# Side-chain substitutions in a nanobody modelled against aldoxime dehydratase

The target was an aldoxime dehydratase from Pseudomonadota, an enzyme that converts aldoximes to nitriles. The sequence used may represent only one domain.

Target sequence: MVRGHDNLTLIRSGQDWVEAGEEERALYFNEMLPPLQDGMDFLRDEGQALGCYSNRFVRNIDLDGNLLDIAYDIGHWRSLDKLERWAESHPTHLRIFTTFFRVIGGLSKLRLYHEVSVSDGSQQLFEYLNCHPQTGMLRDAVP

The site was a largely helical surface where exposed hydrophobic side chains lay among charged ones, with strands alongside. The binder was a 113-residue nanobody (VHH), numbered here sequentially along its chain.

Starting nanobody: QVQLQESGGGLVQAGGSLRLSCAASGNIRYIRYMGWYRQAPGKEREFVAAINRAGITDYADSVKGRFTISRDNAKNTVYLQMNSLKPEDTAVYYCASWWPQYWGQGTQVTVSS

Predicted complex (target, then binder):
């Protein structure tokens, strides 16, 4: 088990195209999603050095396993400061920023959501079973 | 809520210059990205320029080299310096933010020949 630390940051960044028409859907899938996916893959695979413990980009499904028109990224970060440094200056997020800002003027029904939480270490407990020692917060674990 | 307020629009001769300002108010500590869009009559709104808190910029091809976006982080104010203006730059210019997303009400820029 891994005890938490102060300032652990959880971010959930979502996209909801339930009410989007064909033009907005095309903008999302053809223009917005590729740099978004690249940035999320970078955080999943290489975000450790930047303070990203874990990152997963997912598509929602219903109880029968059918895809819903909702997706989100969920990630744990060492601190809010680390998340903000990545978001403000790292090339992977800059590509997301520049693409999104170019297209959002043409959107009316696509919804974008951000939820950021910072938690106190005393409220956290994590359990890792059969995991590589560099997994998630195990990297910062104290024996 | 945050409000975005544009200013600095007006009438200018072709080849002239204008400087637009966009001041963000309300709970503004969290605005990460700001920029400008424009909409000419009968046309879709188009991207002009954007800047983040670190000062990284992006421009539409049609304005590169003529327009400069800058930001005063202490005032949460973004400026658009528009040089070498052309009649096709005539539009309502909107300030916008992202993360979070807000829109201003727009300011008219008219470039006469």

All structures and binding effects described here were computed, not measured. Each design was built on the incumbent, the best sequence up to that point, and compared with it. Residues belong to the nanobody unless assigned to the target.

## 1. p.Tyr33Lys/p.Arg53Val/p.Asp58Glu

In CDR1, Tyr33 packed against target His93, Phe97 and Phe101, and hydrogen-bonded to target His93 and the Ala87 backbone. In CDR2, Arg53 grazed target Glu88, while Asp58 lay against target Thr98 and formed a salt bridge with target Arg102.

The modelled interface deteriorated, and the starting sequence remained the incumbent. No reliable pose emerged. Lysine may have suited the aromatic patch poorly, but no substitution could be blamed individually.

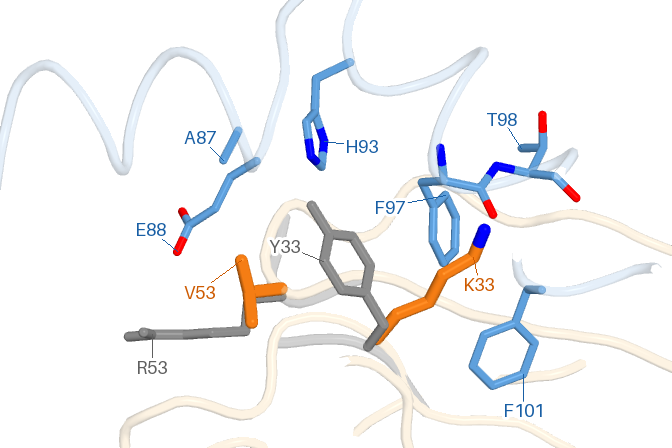
The p.Tyr33Lys/p.Arg53Val side chains laid onto the earlier pose near target Glu88, His93, Phe97 and Phe101, with old side chains gray, new ones orange and target residues blue. The close-ups each come from a single predicted structure, whose polar contacts are dashed; the discussion ignores those that don't recur across predictions.

## 2. p.Tyr33Phe

This substitution removed only the hydroxyl through which Tyr33 bonded to target Ala87 and His93.

The modelled interface was essentially unchanged, so tyrosine stayed. Phenylalanine lost the hydrogen bonds but still packed against target His93, Phe97 and Phe101, suggesting that the ring mattered more than the hydroxyl.

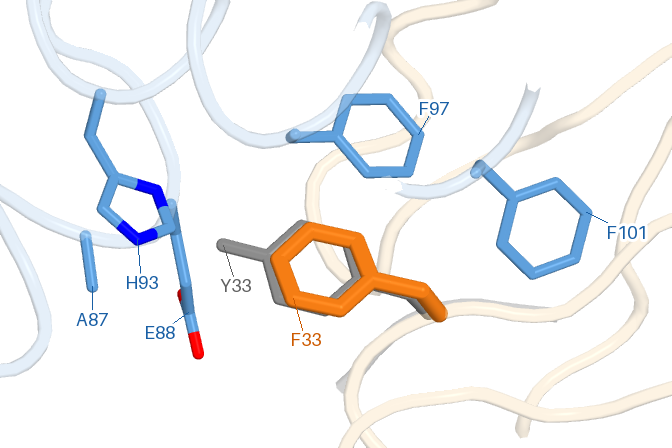
The p.Tyr33Phe substitution beside target Ala87, His93, Phe97 and Phe101.

## 3. p.Gly35Ser/p.Ala50Lys/p.Asp58Asn

Gly35 in CDR1 lay at the margin of target Phe101. Ala50 in CDR2 sat against target Phe97 and Phe101, and Asp58 paired with target Arg102.

Together these substitutions made the modelled interface deteriorate, and they were discarded. The nanobody could not be placed with confidence. Crowding a charged lysine against the aromatic rings and losing the salt bridge were both plausible causes.

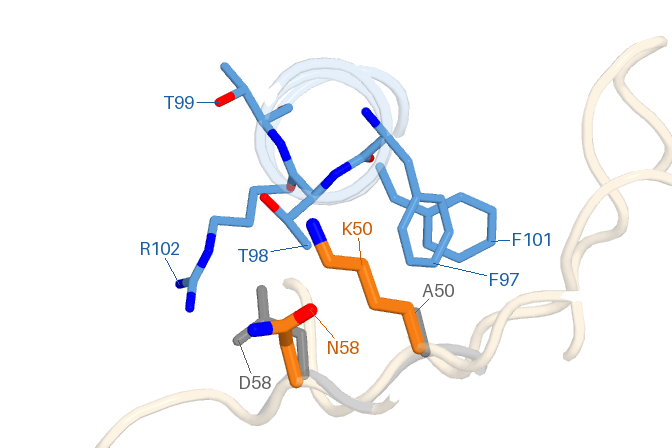
The p.Ala50Lys/p.Asp58Asn side chains laid onto the earlier pose near target Phe97, Thr98, Phe101 and Arg102.

## 4. p.Arg53Asn

Arg53 in CDR2 made only glancing contact with target Glu88.

The modelled interface improved, and this design became the incumbent. Asparagine was equally peripheral, but framework Tyr37 gained hydrogen bonds to the backbone of target Arg102, Ile104 and Gly105. The pose may have settled differently, since the local contacts did not explain the gain.

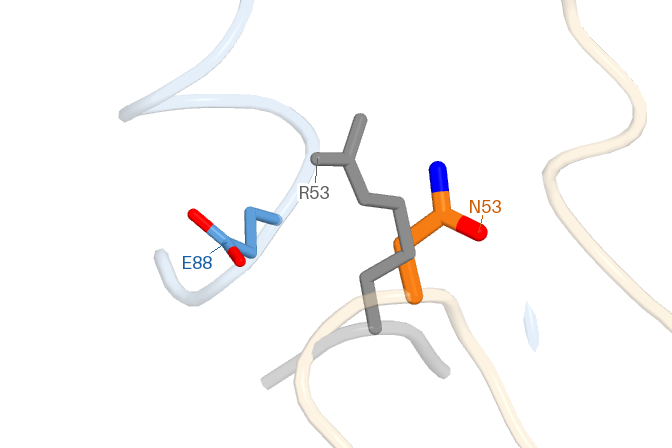
The p.Arg53Asn substitution near target Glu88.

## 5. p.Tyr33Leu/p.Asn52Gly/p.Trp98Arg

Tyr33 covered target His93, Phe97 and Phe101. Asn52 in CDR2 touched target Phe97 and hydrogen-bonded to the target's Glu88 backbone. Trp98 in CDR3 rested on target Phe97, Phe100, Phe101 and Ile104.

The modelled interface deteriorated sharply, and the incumbent stood. No dependable pose was found. Replacing both aromatic rings, adding charge to a hydrophobic patch and removing a hydrogen bond could all have contributed.

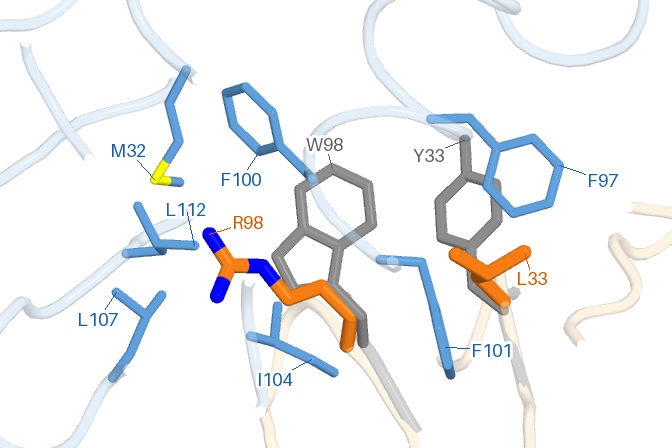
The p.Tyr33Leu/p.Trp98Arg side chains laid onto the earlier pose near target Phe97, Phe100, Phe101 and Ile104.

## 6. p.Arg29Phe

Arg29 in CDR1 had no persistent contact with the target.

With phenylalanine the modelled interface improved, giving a new incumbent. Phe29 made no stable contact either. In CDR3, however, Ala96 reached target Phe101, and Trp99 exchanged target Ile11 for Ser13 and Phe100. The benefit was probably indirect, perhaps arising from loop shape.

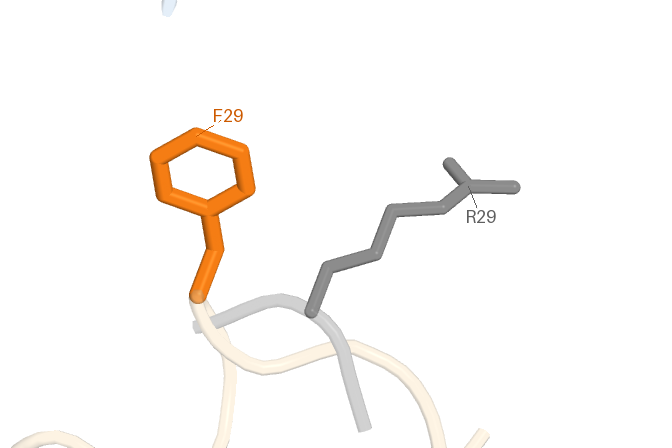
The p.Arg29Phe substitution, with no target residue near enough to draw.

## 7. p.Ser97Ile

Ser97 in CDR3 lightly brushed target Phe101 and Ile104.

A marked deterioration of the modelled interface followed, and serine was retained. Isoleucine found no lasting contact. Trp98 gained target Leu112 but lost Phe97, Tyr33 left target His93, and Ala96 left target Phe101. The branched side chain may have distorted the loop.

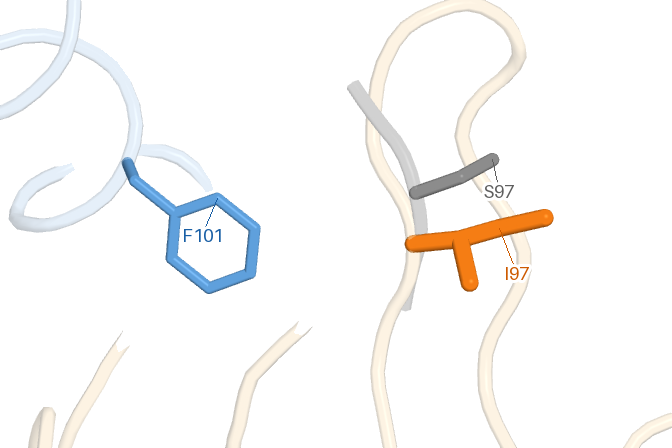
The p.Ser97Ile substitution near target Phe101.

## 8. p.Asp58Asn

Asp58 touched target Thr98 and paired with target Arg102. Asparagine offered a similar shape without the charge.

The modelled interface deteriorated severely, so aspartate stayed. Asn58 kept the threonine contact but lost the salt bridge. Tyr37 also lost its backbone bonds to target Arg102 and Gly105, and Ala50 left target Phe97. The charge pair therefore appeared to anchor the surrounding interface.

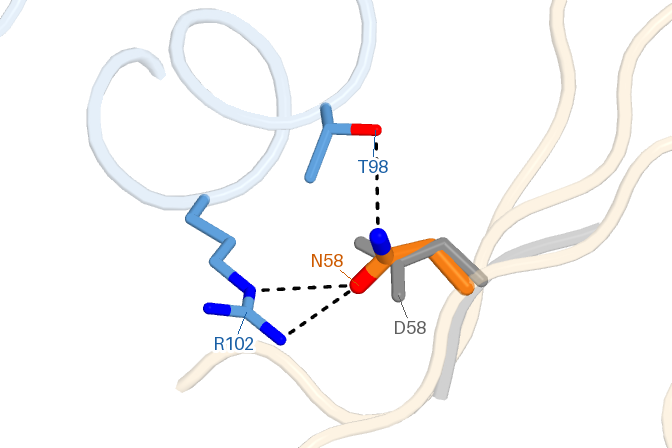
The p.Asp58Asn substitution beside target Thr98 and Arg102.

## 9. p.Trp99Leu

Trp99 in CDR3 spanned target Ser13, Phe100, Tyr113 and His114.

Leucine left the modelled interface about level and was not adopted. It retained only target His114, while Ala96 lost target Phe101. A smaller hydrophobic residue apparently sufficed, despite the reduced contact.

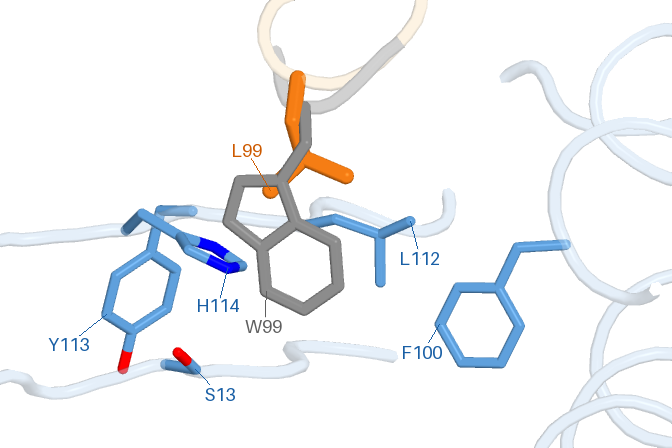
The p.Trp99Leu substitution among target Ser13, Phe100, Tyr113 and His114.

## 10. p.Asn53Arg/p.Trp98Gly/p.Gln101Val

Asn53 skimmed target Glu88, and Trp98 covered target Phe97, Phe100, Phe101 and Ile104. Gln101 in CDR3 just reached target Ile104 and Leu107.

The modelled interface improved, and all three substitutions entered the incumbent. The restored Arg53 now formed a salt bridge with target Glu88, Val101 packed against target Ile104, and Gly98 only grazed target Phe101. Tyr30 gained target Val116, and Trp99 gained target Gln15 and Leu36. Glycine may have let CDR3 reposition, but the individual contributions were not separated.

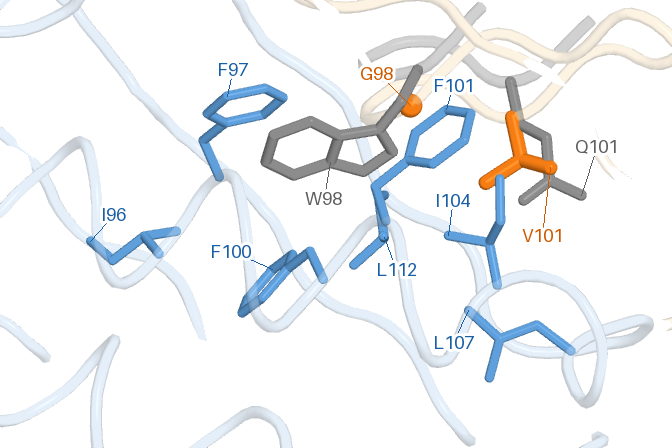
The p.Trp98Gly/p.Gln101Val substitutions near target Phe97, Phe100, Phe101 and Ile104.

## 11. p.Ala96Ile

Ala96 in CDR3 presented its methyl group to target Phe101.

Enlarging it caused the modelled interface to deteriorate, and alanine was kept. Ile96 added target Ile104, and Tyr37 gained a bond to that residue's backbone. However, Tyr37 lost its packing against target Phe101, Tyr30 left target Val116, and Trp99 left target Ser13. The extra bulk probably displaced neighbouring contacts.

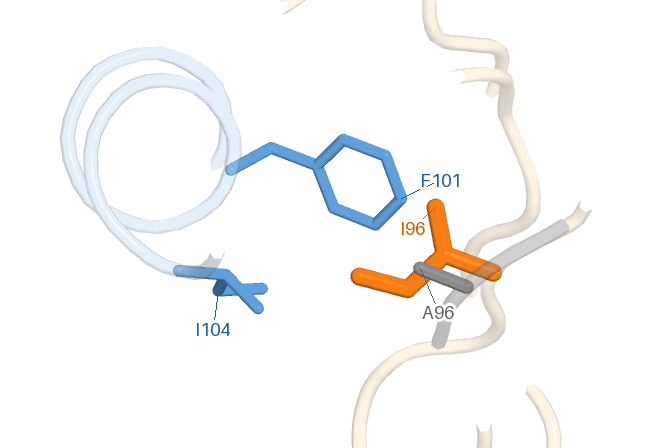
The p.Ala96Ile substitution beside target Phe101 and Ile104.

## 12. p.Ser97Val

Ser97 still lay at the fringe of target Phe101 and Ile104.

The modelled interface deteriorated, leaving the incumbent in place. Valine made no consistent contact, and although Tyr37 bonded to the target's Ile104 backbone, Trp99 lost target Ser13, Gln15 and Leu36. As with isoleucine, branching close to the backbone may have disturbed CDR3.

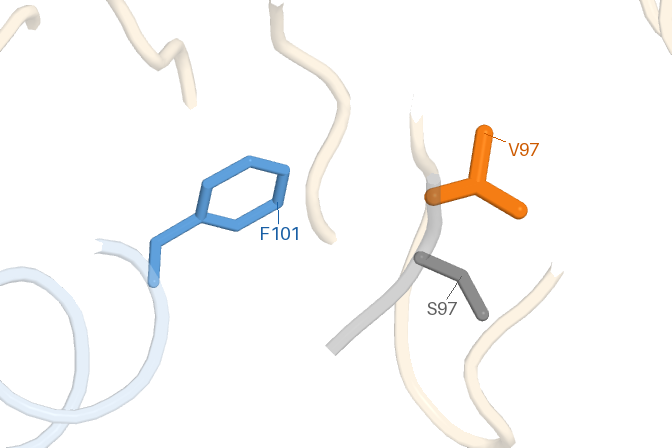
The p.Ser97Val substitution near target Phe101.

## 13. p.Phe29Tyr

Phe29 by now made marginal contact with target Leu80.

The modelled interface showed no clear change, and phenylalanine remained. Tyr29 packed against target Leu80 and Val116 and hydrogen-bonded to target Glu84, while Tyr30 bonded to the target's Val116 backbone. These bonds may merely have replaced comparable ones to water.

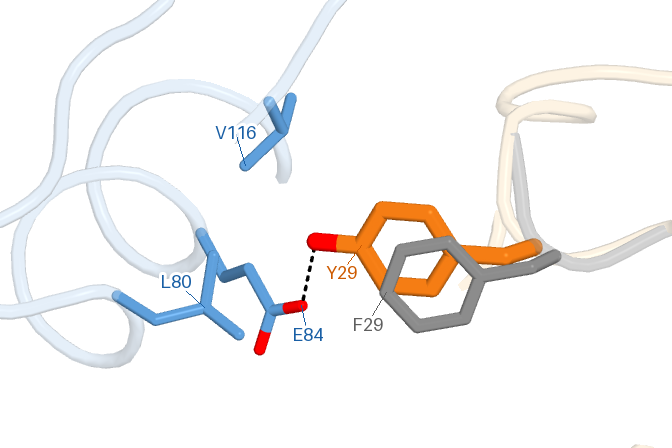
The p.Phe29Tyr substitution among target Leu80, Glu84 and Val116.

## 14. p.Met34Val/p.Asp58Glu/p.Val101Trp

Met34 in CDR1 scarcely contacted target Phe101, Asp58 engaged target Thr98 and Arg102, and Val101 rested against target Ile104.

This combination was set aside after the modelled interface deteriorated greatly. No credible pose was obtained. Glutamate preserved the charge but may have reached too far, although the bulky tryptophan or branched valine could equally have been responsible.

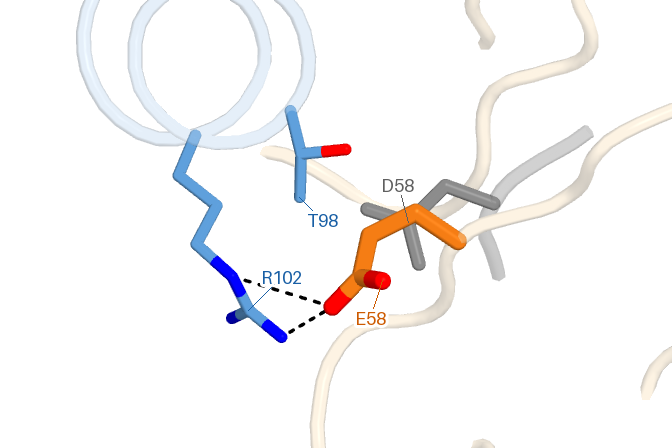
The p.Asp58Glu substitution beside target Thr98 and Arg102.

## 15. p.Phe29Arg

This substitution restored the original arginine where Phe29 brushed target Leu80.

The modelled interface deteriorated, so Phe29 was retained. Arginine again made no stable contact. Tyr37 gained a backbone bond to target Ile104 and Val101 reached target Phe100, but Tyr30, Ala96 and Trp99 lost target Val116, Phe101 and Ser13, respectively. This supported an indirect role for the aromatic ring.

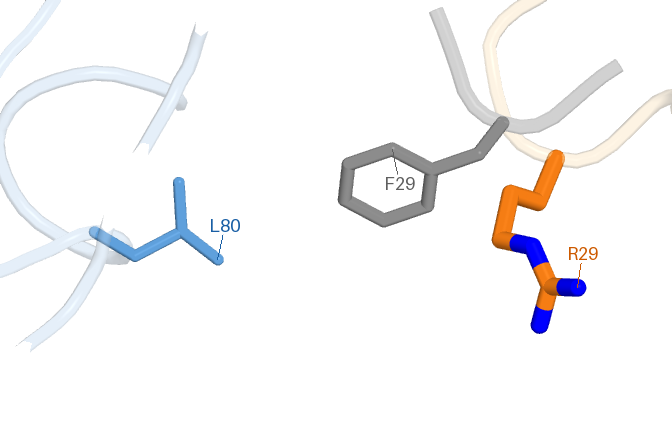
The p.Phe29Arg substitution near target Leu80.

## 16. p.Phe29Val/p.Ile56Thr/p.Pro100Phe

Phe29 bordered target Leu80, Ile56 in CDR2 packed against target Leu94 and Phe97, and Pro100 in CDR3 grazed target Leu112.

The modelled interface deteriorated substantially, and the incumbent was kept. Val29 had no persistent partner, and Thr56 retained only target Leu94. The new Phe100 reached target Tyr113 and His114, but Trp99 lost target Ser13 and Gln15, and Tyr30 lost target Val116. Reduced hydrophobic packing and loss of proline's rigidity were possible causes.

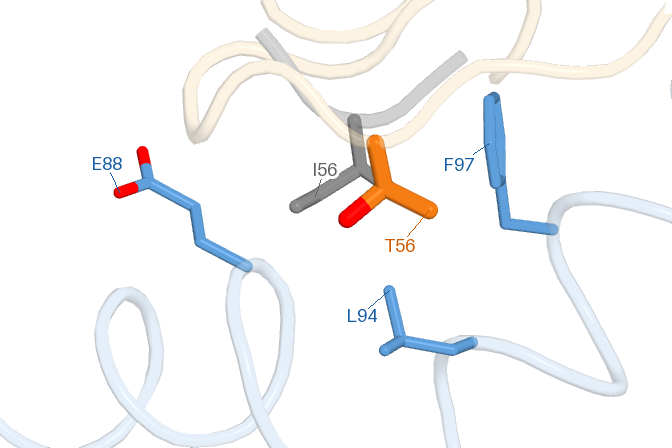
The p.Ile56Thr substitution near target Glu88, Leu94 and Phe97.

## What the target wants from a binder

Design 10 was the best overall, differing from the start by p.Arg29Phe/p.Trp98Gly/p.Gln101Val. Its modelled interface was greatly improved and confidently predicted.

Final nanobody: QVQLQESGGGLVQAGGSLRLSCAASGNIFYIRYMGWYRQAPGKEREFVAAINRAGITDYADSVKGRFTISRDNAKNTVYLQMNSLKPEDTAVYYCASGWPVYWGQGTQVTVSS

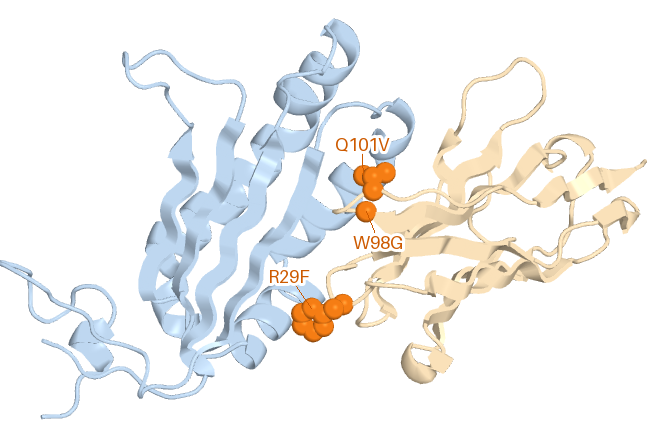
The final complex, with the target pale blue, the nanobody pale orange and side chains that differ from the start shown as orange spheres.

The predictions favored hydrophobic cover over target Phe97 and Phe101, supplied by an aromatic ring at 33 together with Phe47, Ala50, Ile56 and Ala96. Beside this core, Tyr37 hydrogen-bonded to the target backbone, while Val101 and Trp103 covered target Ile104. Asp58 opposite target Arg102 was the clearest polar requirement. Asn52 and Arg53 engaged target Glu88, although the benefit of that salt bridge was not isolated.

The predictions also favored phenylalanine or tyrosine at 29 and small residues at 96 and 97. Position 99 accepted tryptophan or leucine, and glycine served at 98 in combination with Arg53 and Val101. The changes to avoid were neutralizing Asp58, placing arginine at 29, and introducing isoleucine at 96 or branched side chains at 97. Positive charges facing the target's aromatic patch were also disfavored, though they were only tested alongside other substitutions.